# Nanobody edits against a transposase IS30-like HTH domain-containing protein

The target was a transposase IS30-like HTH domain-containing protein from Bacillota.

Target sequence, possibly a single domain: MRRYKYITFQDRRTLAAAYERGERAADIAERLGVTVATVYRELKRGESTDGSGNVILDRNQRPAYSPVIAQQTVQASFKRRGRTTAESNAGA

Starting nanobody, numbered sequentially along the chain: QVQLQESGGGLVQAGGSLRLSCAVSGITFSYLDLYWYRQAPGKQRELVAIIFDNGRIDYADSAKGRFTISRDNTKNTVYLQMDNLKPEDTAVYYCNAEYNLVEYWGQGTQVTVSS

Computed backbone of the complex, before any changes:
């Protein structure tokens, strides 16, 4: 059974440290108690591009992960979803 | 109504190749993150590969070097090219799409790899 878990900012910092050490996504998933798919989604949320549109890489030659960018991406999505739900349920 | 339809499964000899397809309708395909999962008898469903809406690709360790995920936004289809197949790749393969934390699943297609 797939376990759903909100990734807290503390979890994002833990992920960032492990990823910087070169740990694989599967090992990070085990450390956080989430699915490997959740880790890959998180890594994508925290990637960034330079001014030319190229993905910024870390010193392990993998797409760099920013917990701040990932948190902002998720918060923007929750605010959009929350606004839509609130607008739909405003008369409730 | 969002629908995912897998095809391309079947019986193949070890060392062979197979290409799975998943056609998607009822939603704007370019917005989707697309996944392949598989489930062998008596085992839990496991991730195989992801292709995100921005084109980033990630593979599970078991798939690296042998499998290639791709998408064709003009045909609303995601593919899994599987090369150098082994008996342990025998499973039902599922297409999965995700948008705004909502997931959609296909019915699965059987892949059987004989010795």

Every structure and binding outcome described here was predicted by computation, not measured.

## Leu101Gln/Glu103Gln

The first mutant placed two glutamines in the binder's CDR3, where Leu101 had rested against target Phe78 and Arg81 and Glu103 had grazed target Arg2. It ranked better than the starting design and became the template for further edits. Gln101 only brushed target Arg81 and Gln103 had no stable partner, so the contacts did not explain the gain.

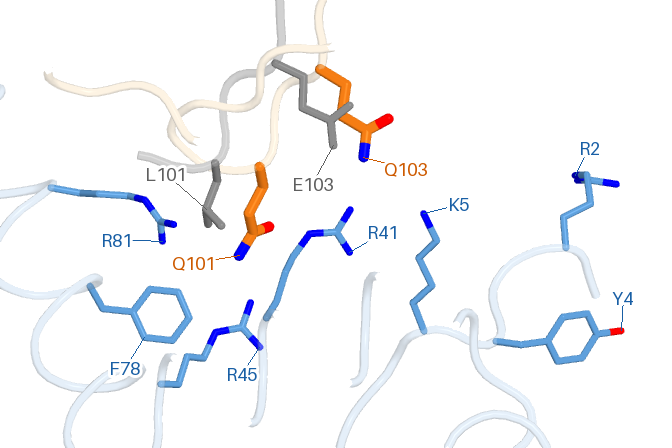
Leu101Gln/Glu103Gln near target Arg2, Phe78 and Arg81, with old side chains gray, new ones orange and target residues blue. Each close-up shows one of several predicted models, with close polar atoms joined by dashes; some don't hold up in repeat predictions, and the text doesn't count them.

## Phe52Trp/Asp58Glu

These edits enlarged two CDR2 residues: Phe52, which lay against target Tyr40, Arg41 and Lys44, and Asp58, which touched target Tyr40. The ranking was about the same, and the template was kept. Trp52 retained target Tyr40 and Lys44, while Glu58 added a hydrogen bond to that tyrosine. New contacts from binder Asp33 and Tyr37 may have been offset by losses at binder Asn54 and Arg56.

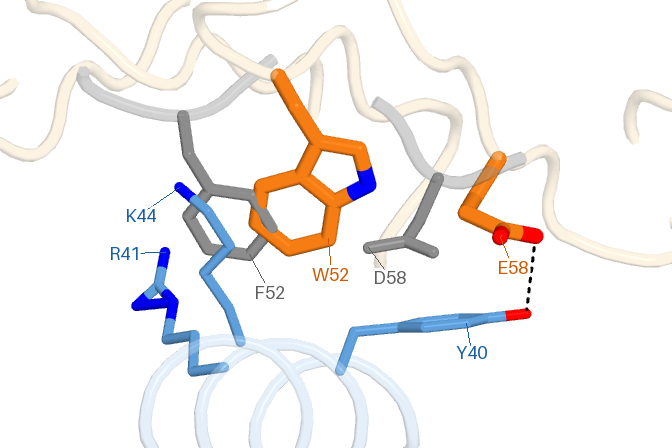
Phe52Trp/Asp58Glu beside target Tyr40, Arg41 and Lys44.

## Phe52Trp/Tyr59Arg

The same tryptophan edit was paired with arginine at binder Tyr59, whose backbone hydrogen-bonded to target Tyr40. This mutant ranked worse. Both positions kept their contacts, but the binder shifted, gaining hydrogen bonds to target Arg41 and Ser77 and losing others to target Leu43 and Glu47. Since Trp52 had been tolerated alongside Glu58, Arg59 may have been unfavorable near this positively charged surface.

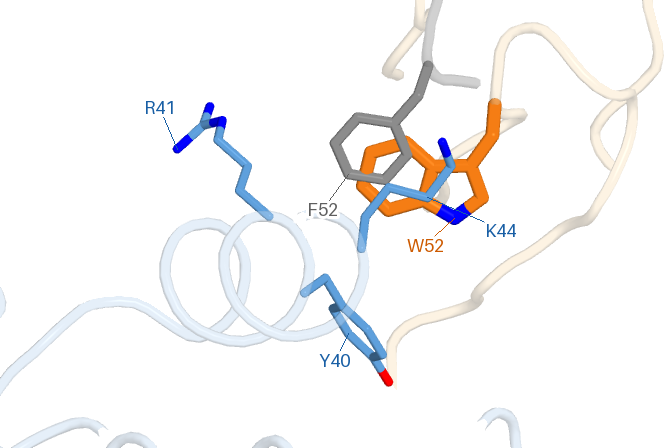
Phe52Trp with target Tyr40, Arg41 and Lys44.

## Asn54Tyr/Glu98Tyr

Tyrosines replaced binder Asn54, which touched target Lys44 and hydrogen-bonded to target Glu47, and binder Glu98, which formed a salt bridge with target Arg41. A far weaker binder was predicted. No reliable pose emerged, but exchanging a charge partner for a bulky ring was a plausible cost.

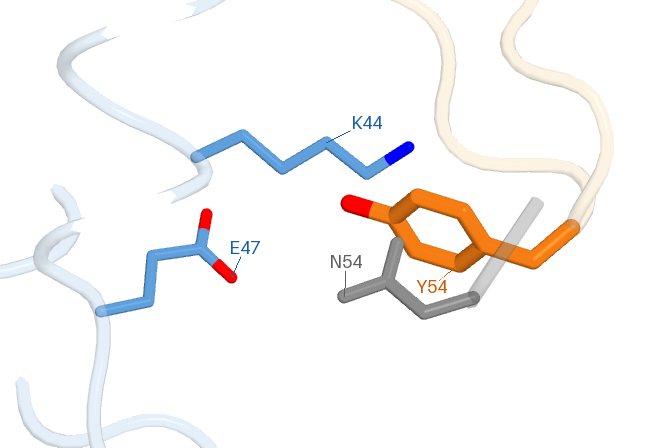
Asn54Tyr near target Lys44 and Glu47.

## Phe52Tyr/Arg56Ser

One edit added a hydroxyl to binder Phe52, beside target Tyr40. The other shortened binder Arg56, which paired with target Glu47, touched target Leu43 and Lys44, and hydrogen-bonded to that leucine's backbone. The mutant ranked far worse and could not be placed with confidence. Serine probably lacked the reach and charge to replace arginine, although the hydroxyl may also have mattered.

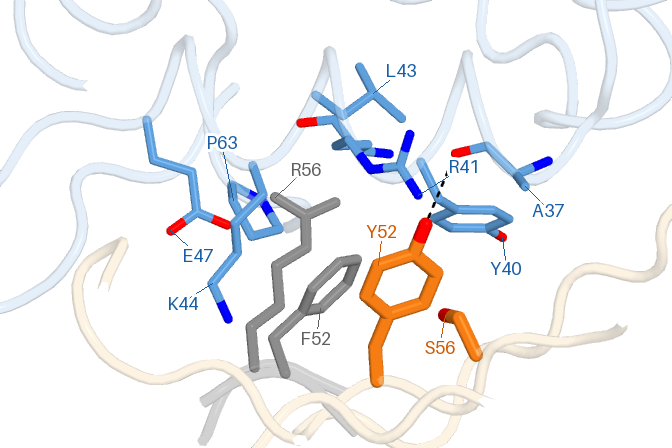
Phe52Tyr/Arg56Ser among target Tyr40, Leu43, Lys44 and Glu47.

## Asp53Pro/Asp58Pro/Glu98Val/Asn100Thr

In the template, Asp53 and Glu98 formed salt bridges with target Lys44 and Arg41, respectively, Asp58 touched target Tyr40, and Asn100 hydrogen-bonded to target Arg81. Replacing all four gave a far worse ranking and no dependable pose. Three acids had been removed opposite a basic surface, and the prolines may have distorted CDR2.

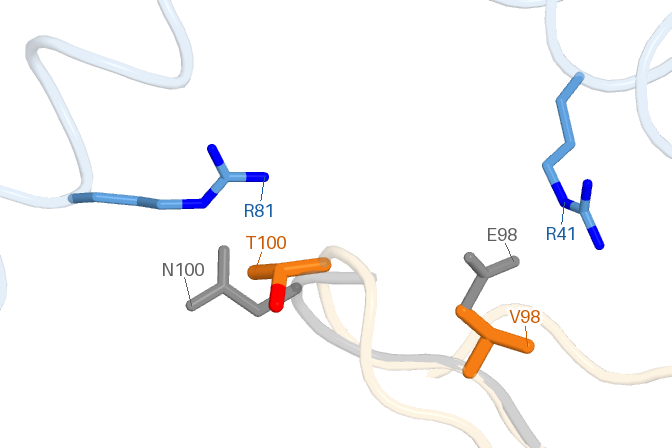
Glu98Val/Asn100Thr overlaid on the template's pose, with target Arg41 and Arg81.

## Asp58Ile/Gln101Asp

Binder Asp58, against target Tyr40, became isoleucine, and binder Gln101, at the edge of target Arg81, became aspartate. The mutant was expected to bind more weakly. Ile58 kept its contact, and Asp101 gained a salt bridge to target Arg45 and hydrogen bonds to target Ser77 and Arg81. However, the pose shifted and binder Phe52 left target Tyr40 and Arg41, a loss that may have outweighed the new polar contacts.

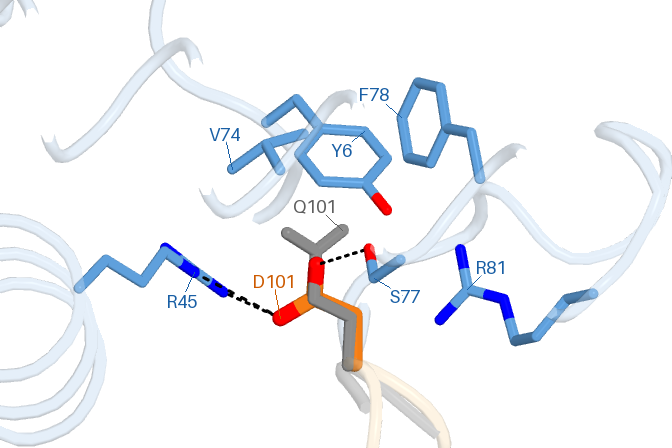
Gln101Asp near target Arg45, Ser77 and Arg81, with the template overlaid on the new pose.

## Phe52Leu/Asp53Ser/Asp58Tyr/Gln101Gly

Before these edits, binder Phe52 and Asp58 both met target Tyr40, binder Asp53 paired with target Lys44, and binder Gln101 skimmed target Arg81. The mutant ranked far worse, and its placement was uncertain. Losing an aromatic ring and the neighboring salt bridge may have undermined the CDR2 contact patch.

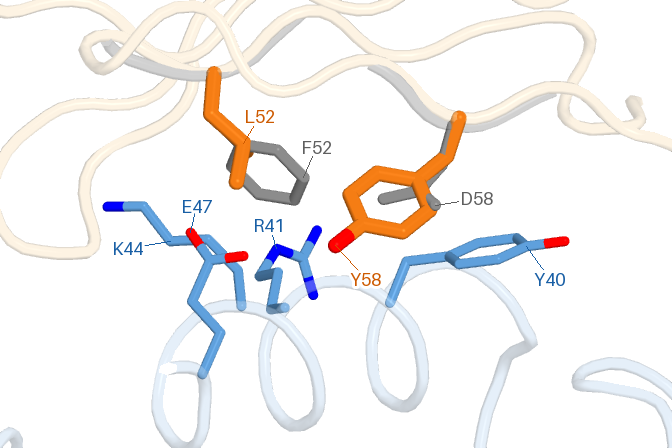
Phe52Leu/Asp58Tyr overlaid on the template's pose, with target Tyr40, Arg41 and Lys44.

## Asn54Glu/Tyr59Trp/Glu98Leu/Gln101Lys

The four original binder residues contacted target Glu47, Tyr40, Arg41 and, faintly, Arg81, in that order. Their replacement was predicted to weaken binding greatly, and no pose could be trusted. Charge mismatch was one possible cause: an acid was introduced near target Glu47, while CDR3 lost an acid and gained a lysine near the target's arginines.

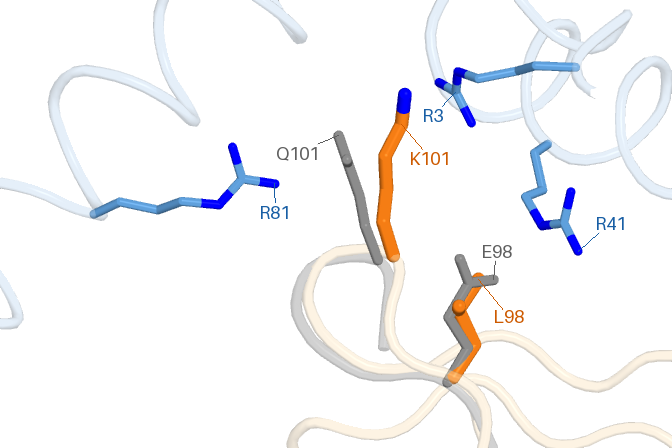
Glu98Leu/Gln101Lys overlaid on the template's pose, with target Arg3, Arg41 and Arg81.

## Tyr35Asn/Tyr59Ser

Small polar residues replaced binder Tyr35, which hydrogen-bonded from CDR1 to target Arg41, and binder Tyr59, whose backbone bonded to target Tyr40. The ranking was far worse, with no reliable complex. Asparagine may have been too short to reach the arginine, or either ring may have supported the binder's local structure.

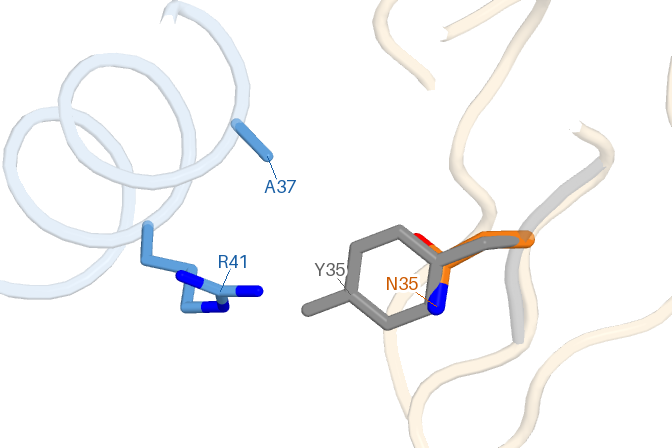
Tyr35Asn overlaid on the template's pose, with target Ala37 and Arg41.

## Asn54Asp/Tyr59Gly

Binder Asn54, a hydrogen-bond partner of target Glu47, became acidic, and binder Tyr59, next to target Tyr40, lost its side chain. This mutant ranked far worse and had no well-defined pose. Repulsion from target Glu47 or a more flexible CDR2 backbone could have been responsible.

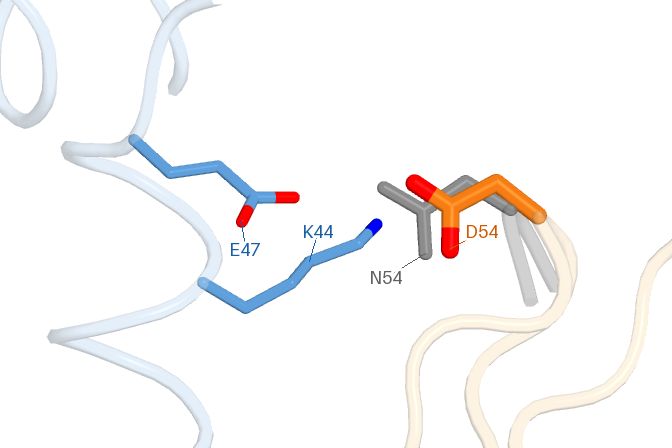
Asn54Asp overlaid on the template's pose, with target Lys44 and Glu47.

## Phe52Trp/Asp58Glu/Glu98Asp/Asn100Asp

The earlier pair of edits around target Tyr40 was combined with aspartates at binder Glu98 and Asn100, the respective partners of target Arg41 and Arg81. The mutant ranked better and became the template.

In a shifted pose, Asp98 kept the salt bridge to target Arg41, while Asp100 paired with both target Arg80 and Arg81 and hydrogen-bonded to target Ser77. Binder Asp33 gained target Lys44, and binder Tyr37 gained target Ala37 and Arg41, although binder Asn54 and Arg56 lost contacts. Because Phe52Trp/Asp58Glu alone had made little difference, the CDR3 pair probably supplied the gain, most plausibly by placing a carboxylate beside two arginines.

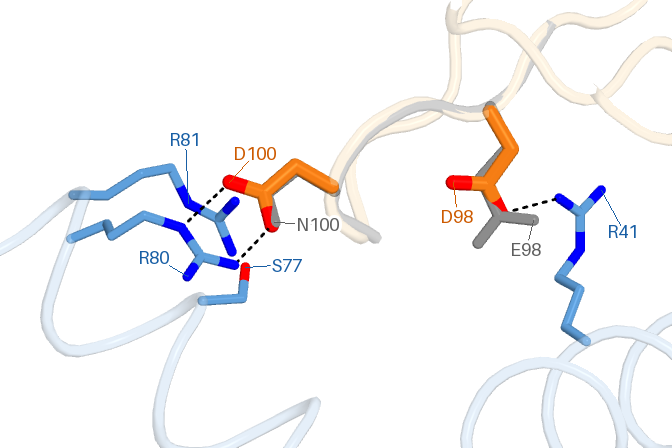
Glu98Asp/Asn100Asp near target Arg41, Ser77, Arg80 and Arg81, with the earlier binder overlaid on the new pose.

## Tyr35Arg/Gln103Thr

In the new template, Tyr35 and Gln103 each lay against target Arg41 and hydrogen-bonded to it. With arginine and threonine in their places, the mutant was expected to be a far weaker binder. Its pose was unresolved, but Arg35 may have repelled the target arginine, and Thr103 may have fallen short of it.

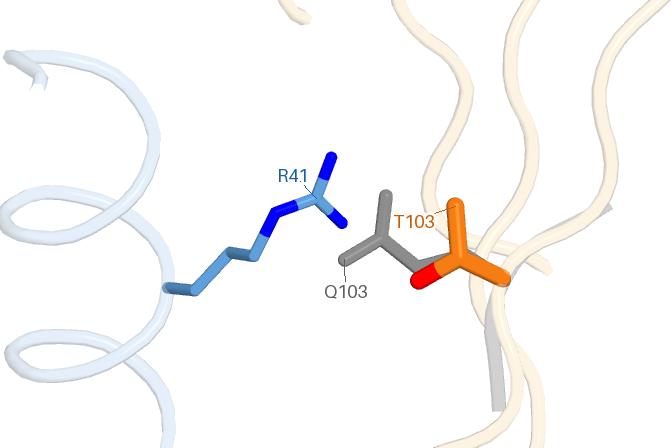
Gln103Thr overlaid on the template's pose, with target Arg41.

## Tyr35Trp/Glu58Phe/Asp98Pro/Asp100Ile

More hydrophobic residues replaced binder Tyr35 and Asp98 at target Arg41, binder Glu58 at target Tyr40, and binder Asp100 at target Ser77, Arg80 and Arg81. The result ranked far worse and lacked a credible pose. Removing the charge partners of three arginines was a likely contributor, though no edit was isolated.

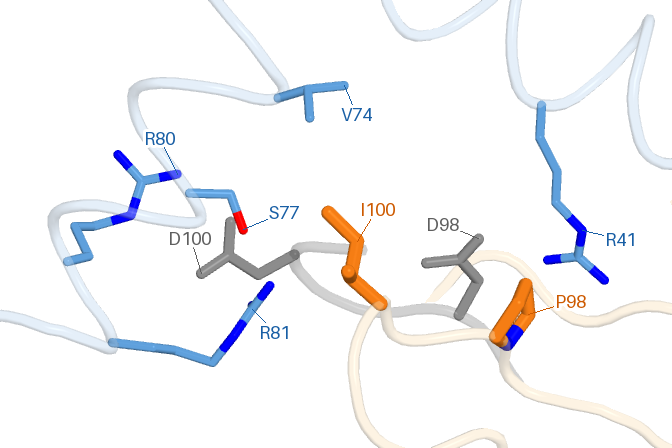
Asp98Pro/Asp100Ile overlaid on the template's pose, with target Arg41, Ser77, Arg80 and Arg81.

## Asp100Leu/Gln101Glu

These edits moved a negative charge one position along CDR3. Binder Asp100 had paired with target Arg80 and Arg81, and binder Gln101 by now hydrogen-bonded to target Arg45. The mutant ranked worse. Leu100 still touched target Ser77 and Arg80, and Glu101 formed a salt bridge with target Arg45, but this apparently did not repay the loss of two salt bridges and the aspartate's hydrogen bonds.

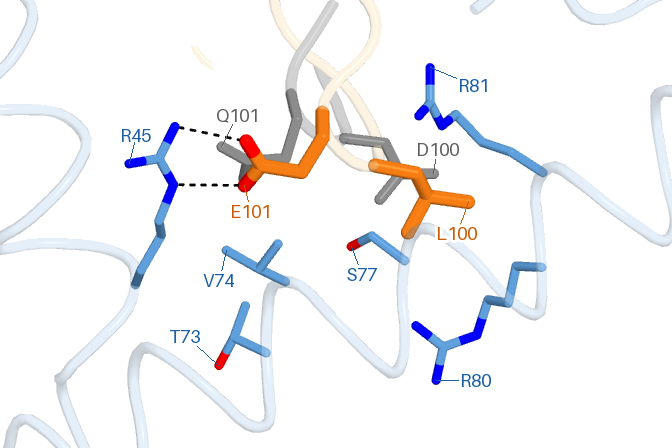
Asp100Leu/Gln101Glu beside target Arg45, Ser77, Arg80 and Arg81.

## Asp33Trp/Tyr35Phe

In CDR1, tryptophan replaced Asp33, the salt-bridge partner of target Lys44, and phenylalanine replaced Tyr35, which hydrogen-bonded to target Arg41. A stronger binder was predicted, and both edits entered the template. Trp33 lay against target Arg41 and Lys44, Phe35 stayed against that arginine, and binder Trp105 gained contact with target Ala92. Aromatic packing along these long side chains may have outweighed the lost polar bonds, since binder Asp53 and Asp98 still paired with their charges.

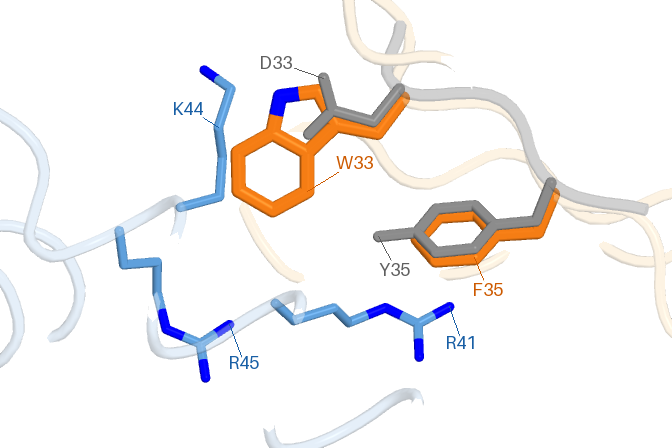
Asp33Trp/Tyr35Phe with target Arg41, Lys44 and Arg45.

## Phe35Glu/Gln103Thr

Binder Phe35 and Gln103, both against target Arg41 and the latter hydrogen-bonded to it, became glutamate and threonine. The mutant ranked far worse, with no trustworthy pose. A complementary charge may have been a poor substitute for the ring, but Gln103Thr, which had also accompanied Tyr35Arg, could have caused both declines.

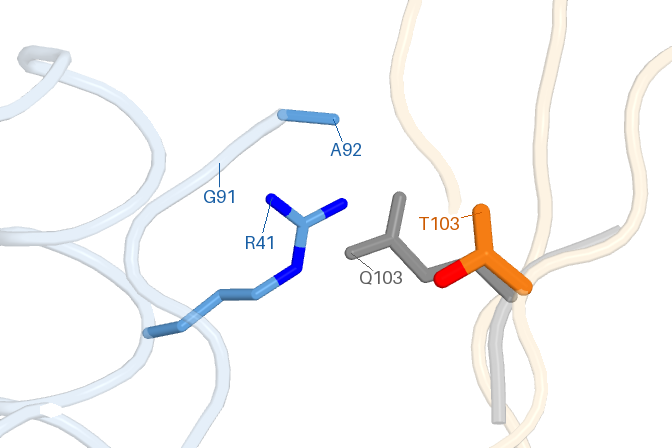
Gln103Thr overlaid on the template's pose, with target Arg41, Gly91 and Ala92.

## The final design and the target's preferences

The best design carried Asp33Trp/Tyr35Phe/Phe52Trp/Asp58Glu/Glu98Asp/Asn100Asp/Leu101Gln/Glu103Gln and ranked far better than the starting nanobody.

Final sequence: QVQLQESGGGLVQAGGSLRLSCAVSGITFSYLWLFWYRQAPGKQRELVAIIWDNGRIEYADSAKGRFTISRDNTKNTVYLQMDNLKPEDTAVYYCNADYDQVQYWGQGTQVTVSS

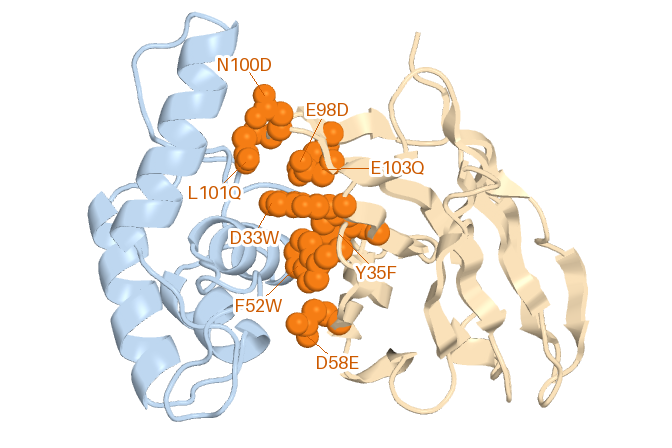
The final complex, with the target pale blue, the binder pale orange and side chains that differ from the start as orange spheres.

The predictions favored a binder that met the target's basic helices with both rings and acids. Aromatic residues at binder positions 33, 35 and 52 covered target Tyr40, Arg41 and Lys44, with binder Leu47 and Ile50 adding hydrophobic contact at the tyrosine. Aspartates at binder positions 53, 98 and 100 matched target Lys44, Arg41 and the Arg80–Arg81 pair, respectively. Binder Tyr37, Asn96 and Gln103 hydrogen-bonded to target Arg41, and binder Gln101 to target Arg45. Binder Arg56 and Asp61 supplied opposite charges to target Glu47 and Arg24.

The predictions disfavored mutants with nonpolar residues at binder position 98 or 100, no ring at 35, an acid at 54, or replacements of Asp53, Arg56 or Tyr59. Every mutant combined several edits, so these preferences for individual positions remained inferences.